Q: A phenylalanine sits on a loop at this site, among helices bearing methionines and lysines. The target is a tail assembly chaperone from an unclassified Caudoviricetes phage, and the starting design is a 79-residue minibinder.

Target: MSATETTEVQAQAPEILSREDALAKIFSAKPEHQDTVLFGVAVQLRNPTLEEVLDAQAQEDKKRAAVDMLIRYVFLPNGEKLFGEEHVESLLGLPFGKDLQDIQKAIMKLSGIEVKGDDKSQAEADPA

Starting binder: SLEEEREEQLEDYQDQFAALDKLMDELRKKARETDDPAEKKIYRILLRHLKNLYNFVEAFYEAFLAMVAKEEEEEEEEQ

How do they meet?

A: That residue is target Phe96. The binder's second helix lies against it and against target Lys62, Met69 and Met108, while the first helix reaches target Gln104, Lys105 and Ile113. All structures and binding outcomes here are computed, not measured.

Q: True or false: with binder Ile45 to Gly and Glu62 to Asp, the design is predicted to bind less tightly than the start.

A: False; it is predicted to bind more tightly, and both substitutions carry forward. Ile45 rests on target Leu54, whereas glycine only grazes it and Val53. Asp62 keeps the salt bridge to target Lys62. These contacts don't explain the gain.

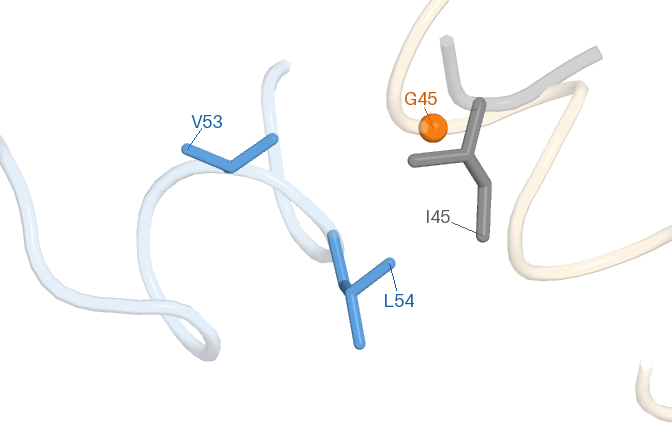
Binder Ile45 to Gly near target Val53 and Leu54, with the old side chain gray, the new one orange and target residues blue. The close-ups each come from a single predicted structure, whose polar contacts are dashed; the text goes by what most predictions agree on, which may be fewer bonds.

Q: Would ordering Leu10 to Lys, Gly45 to Ala and Glu58 to Leu give me a better binder?

A: No, a predicted equivalent, so the best design so far stands. Binder position 10 has no lasting contact either way. Ala45 regains packing against target Leu54, and Leu58 lies against target Lys62 as glutamate does.

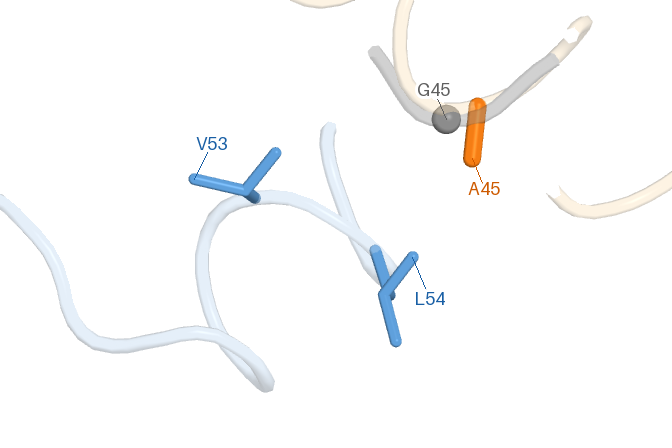
Binder Gly45 to Ala beside target Val53 and Leu54.

Q: Are Gly45 to Met, Asn55 to Asp and Met67 to Leu likely to strengthen binding?

A: No, they are predicted to weaken it. Met45 meets target Leu54 and Leu67 stays on target Phe96, but binder positions 55 and 48 lose hydrogen bonds to the target backbone at Gln59 and Leu54, respectively. Aspartate lacks asparagine's amide donor, which may contribute.

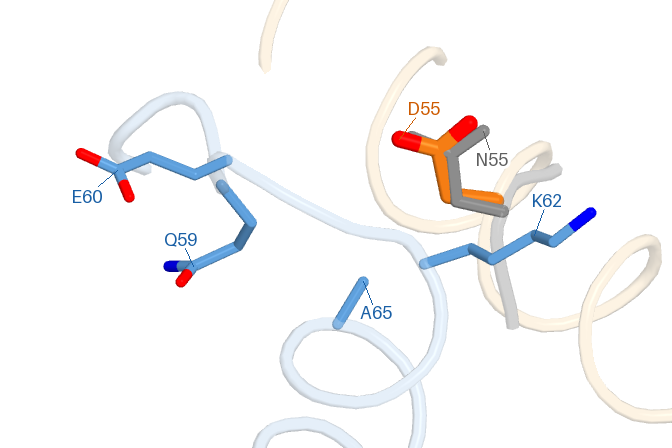
Binder Asn55 to Asp with target Gln59, Glu60, Lys62 and Ala65.

Q: Would Tyr13 to Arg with Val57 to Pro be a gain or a loss?

A: A large predicted loss. Beforehand, Tyr13 brushes target Phe96, Gln101 and Gln104, and Val57 rests on target Met108. The variant can't be placed reliably, so its contacts are unknown. Proline lacks a backbone NH and plausibly disrupts the second helix.

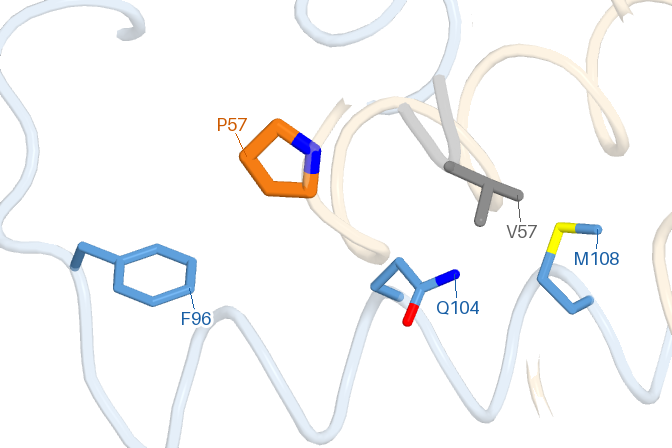
Binder Val57 to Pro, overlaid on the earlier design's pose, near target Phe96, Gln104 and Met108.

Q: Any binding penalty from Ile42 to Leu and Asp62 to Glu?

A: None predicted, and no bonus either, so neither is kept. Leu42 sits more fully against target Leu54 than isoleucine does. Either acid at binder position 62 pairs with target Lys62, suggesting that both lengths fit.

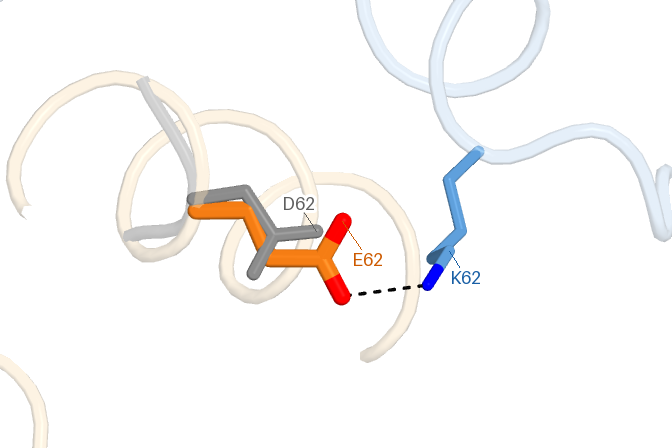
Binder Asp62 to Glu beside target Lys62.

Q: Tighter or looser after Gln16 to Gly, Phe56 to Met and Glu58 to Lys?

A: Looser, by prediction. Gly16 gives up the first helix's hydrogen bond to target Gln104. Met56 touches the same patch, including target Met69, Ile107 and Met108, but may fill it less well than a ring. Lys58 puts positive charge beside target Lys62. Any of these could contribute.

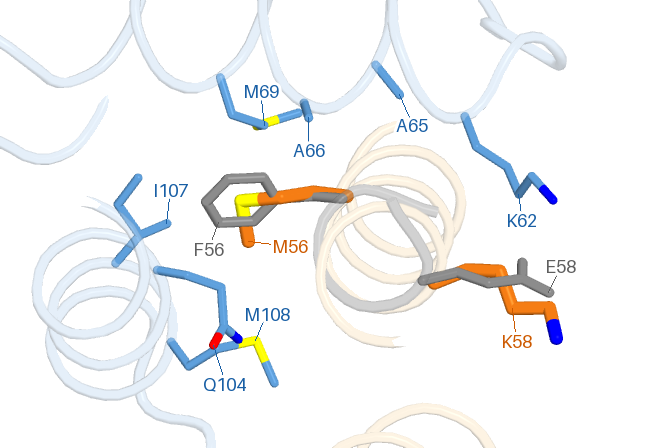
Binder Phe56 to Met and Glu58 to Lys with target Lys62, Met69, Ile107 and Met108.

Q: True or false: His49 to Ala with Leu53 to Asp is expected to bind less tightly than the best design so far.

A: True, modelled binding is weaker. Both second-helix positions slip to glancing contact, 49 with target Val53 and 53 with target Met69 and Met108. A short, charged side chain probably suits those methionines poorly, though the lost histidine may also matter.

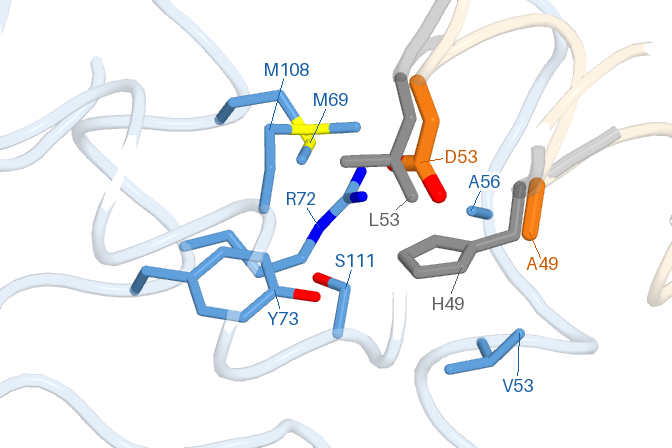
Binder Leu53 to Asp and His49 to Ala near target Val53, Met69, Tyr73 and Met108.

Q: Would I get a better binder by ordering Arg48 to Gly and Glu58 to Ala?

A: No, the prediction is a tie, and neither carries forward. Gly48 loses arginine's hydrogen bonds to the target backbone at Leu54 and Ala56, while Ala58 still touches target Lys62. Binder Lys51 and Asn52 gain packing against target Ala58, perhaps compensating.

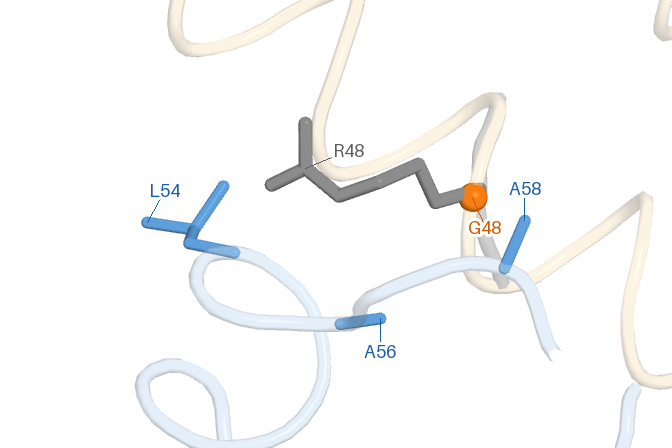
Binder Arg48 to Gly beside target Leu54, Ala56 and Ala58.

Q: Is binding likely to strengthen with Ala19 to Trp, Lys22 to Asn and Ala59 to Asp?

A: No, it is expected to weaken. Trp19 adds packing against target Ile113 and Glu114, and position 22 stays out of steady contact. Ala59 nestles against target Lys62, whereas Asp59 bonds to the backbone of target Ala66. That lysine swaps its salt bridge from binder Asp62 to Glu58 and leaves binder Asn55, so aspartate may be disturbing a snug spot.

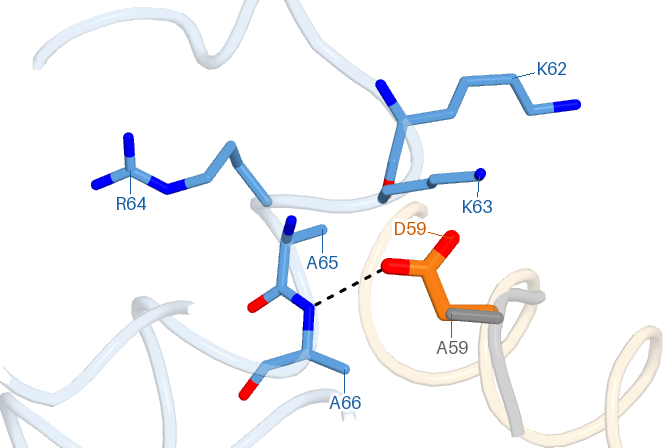
Binder Ala59 to Asp beside target Lys62 through Ala66.

Q: Gain or loss from Asp12 to Glu, Ala19 to Gln and Arg48 to Asn?

A: A predicted gain, and all three carry forward. Glu12 trades a salt bridge with target Lys105 for a hydrogen bond to the backbone of target Lys116. Gln19 settles against target Ile113 and Glu114, which alanine only skims, and bonds to the latter's backbone. Asn48 loses the bond to target Leu54 but keeps that to Ala56 and lies along its loop. Engaging loop backbone may help, though no substitution can be credited alone.

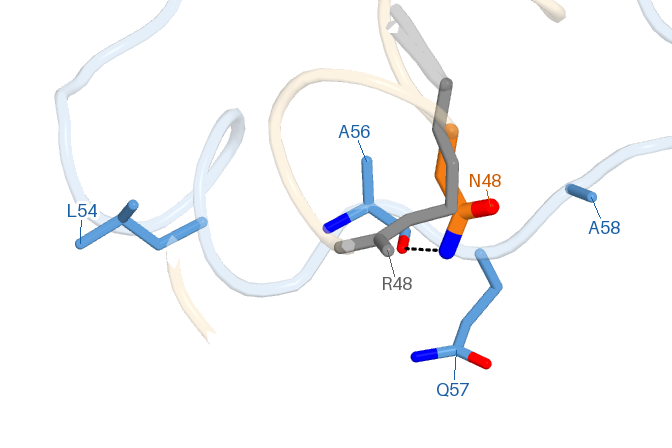
Binder Arg48 to Asn with target Leu54, Ala56, Gln57 and Ala58.

Q: Is there a penalty for Glu8 to Arg, Gln19 to Ile and Val57 to Ala?

A: No computed penalty or bonus, so none is adopted. Arg8 comes near the like charge of target Lys105, Ile19 keeps target Ile113 but loses Glu114, and Ala57 hardly reaches target Met108. Binder Glu12 switches from target Lys116 to a salt bridge with Lys105, possibly offsetting this.

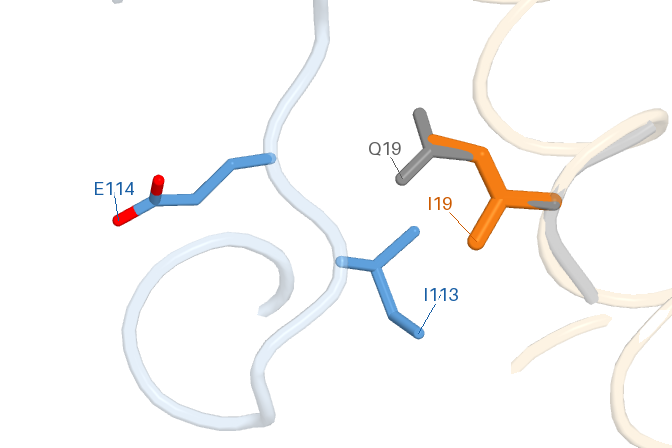
Binder Gln19 to Ile beside target Ile113 and Glu114.

Q: Tighter or looser with Glu12 to Lys, Asn52 to Asp and Phe64 to Val?

A: Much looser, as modelled. Lys12 brings positive charge close to target Lys105. Asp52 gains a salt bridge with target Arg72 but loses the backbone bond to target Gln57. Val64 still meets target Phe96, with a smaller side chain. Repulsion, the lost bond and reduced bulk are all plausible causes.

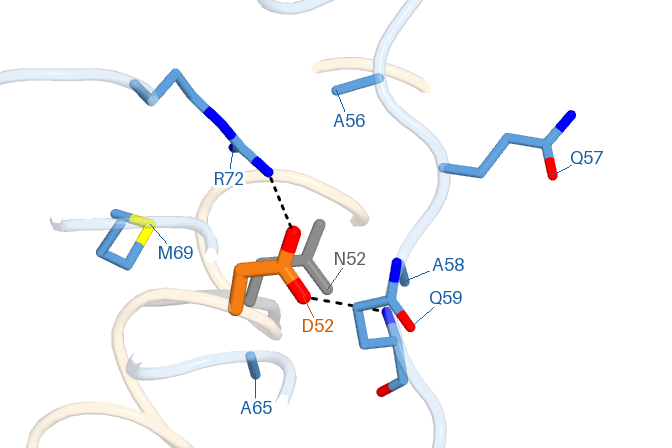
Binder Asn52 to Asp with target Gln57, Gln59, Met69 and Arg72.

Q: True or false: Leu23 to Lys with Lys70 to Arg weakens predicted binding.

A: False; predicted binding is roughly equal, and the best design so far is unchanged. Lys23, on the first helix, leans on target Ile113, which leucine only brushes. Binder position 70 has no regular partner with either residue.

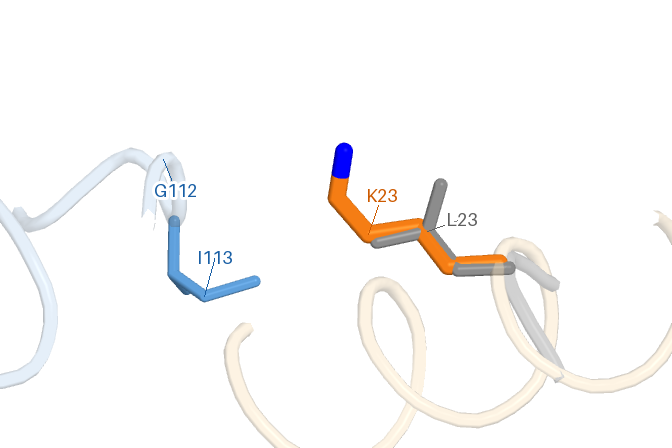
Binder Leu23 to Lys near target Gly112 and Ile113.

Q: Would ordering Glu5 to Asp, Gln16 to His and Leu53 to Glu improve my binder?

A: No, it is predicted to be far worse. Position 5 makes no stable contact. His16 touches target Met108 and Val115 but loses the bond to target Gln104. Glu53 stays on target Met69 and bonds to target Tyr73 and Ser111, yet that may not repay the cost of burying a charge. Binder Glu12 and Gln19 also lose their backbone bonds.

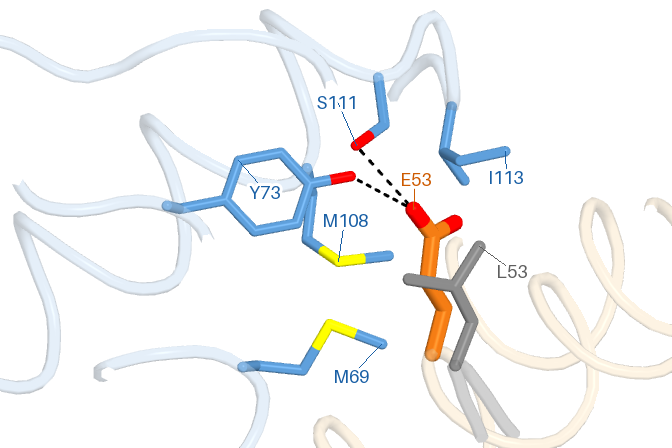
Binder Leu53 to Glu among target Met69, Tyr73, Met108, Ser111 and Ile113.

Q: Are Glu5 to Gln, Asn48 to Thr and Leu53 to Phe likely to tighten binding?

A: No, the prediction is weaker binding. Position 5 remains unengaged, and Thr48 loses the backbone bond to target Ala56. Phe53 reaches beyond leucine's partners to target Tyr73, Ile107, Met108 and Ile113, while the first helix loses bonds to target Glu114 and Lys116. The ring may crowd the site, though its effect isn't isolated.

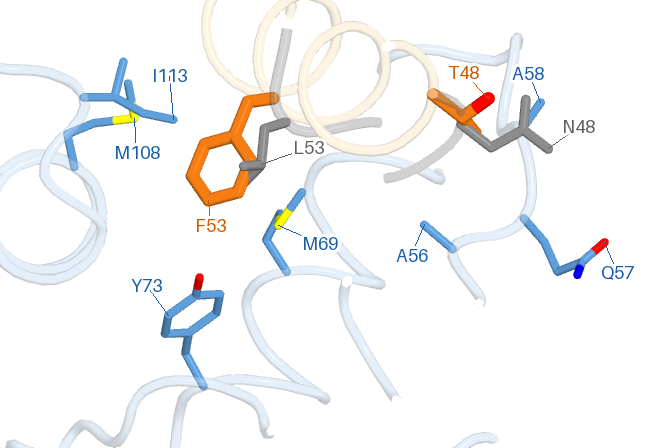
Binder Leu53 to Phe and Asn48 to Thr with target Ala56, Met69, Tyr73 and Met108.

Q: Would Glu8 to Arg with Leu23 to Lys be a gain or a loss?

A: Neither, by prediction, so they aren't kept. Arg8 finds no consistent partner here, and Lys23 again rests on target Ile113. Binder Glu12 trades target Lys116 for Lys105 with no evident net effect.

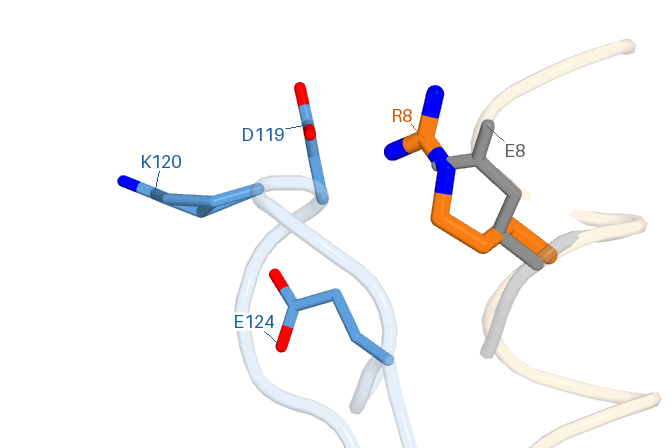
Binder Glu8 to Arg with target Asp119, Lys120 and Glu124.

Q: Any penalty from Glu4 to Gln, Gln19 to Trp and Phe56 to Met?

A: Yes, a predicted penalty. Position 4 has no lasting contact. Trp19 keeps target Ile113 but loses Glu114, and binder Glu58 loses its salt bridge with target Lys62. Met56 retains phenylalanine's partners, yet both designs carrying it fare worse, hinting that the ring matters. Both with Trp19 fare worse too, so the cause stays open.

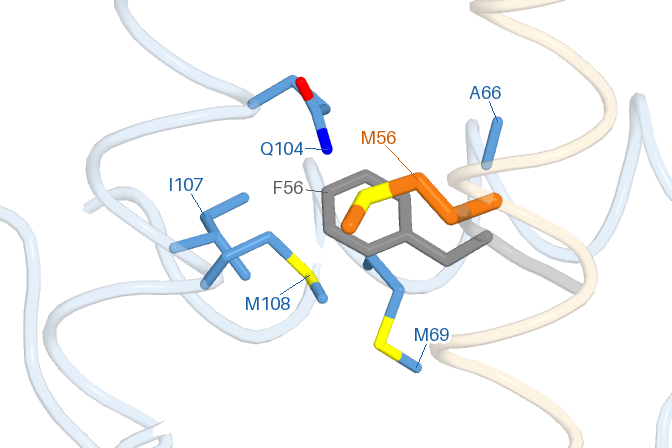
Binder Phe56 to Met among target Ala66, Met69, Gln104, Ile107 and Met108.

Q: Which design comes out best overall?

A: The one combining Ile45 to Gly, Glu62 to Asp, Asp12 to Glu, Ala19 to Gln and Arg48 to Asn. It is predicted to bind better than the start, with a confidently modelled interface.

Final binder: SLEEEREEQLEEYQDQFAQLDKLMDELRKKARETDDPAEKKIYRGLLNHLKNLYNFVEAFYDAFLAMVAKEEEEEEEEQ

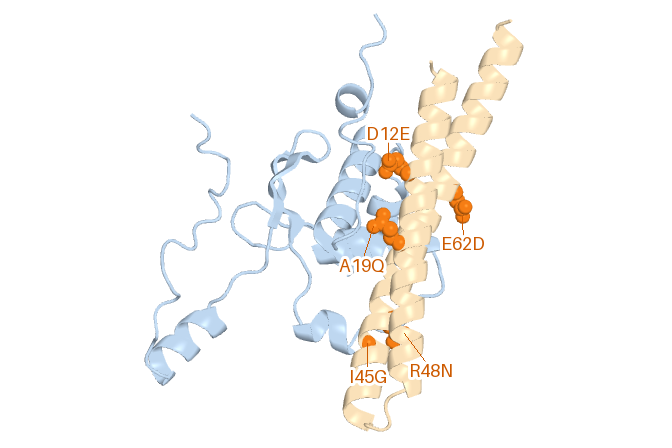
The final complex, with the target pale blue, the binder pale orange and side chains that differ from the start as orange spheres.

Q: What does this target want from a binder?

A: The predictions favor an unbroken second helix with a hydrophobic face. Binder Leu53, Phe56 and Val57 cover the patch around target Met69 and Met108, while binder Phe60, Ala63, Phe64 and Met67 gather on target Phe96. Amides at binder positions 48, 52 and 55 bond to the target's loop backbone, and a small residue at 59, with acids nearby, accommodates target Lys62. On the first helix, they favor an acid at 12 and glutamine at 16, with glutamine or isoleucine at 19.

Since the substitutions come in groups, the cautions are inferences. The predictions disfavor binder designs with proline at 57, an acid or phenylalanine at 53, aspartate at 52, 55 or 59, lysine at 12, methionine at 56 or tryptophan at 19. Extra contacts alone don't ensure better predicted binding.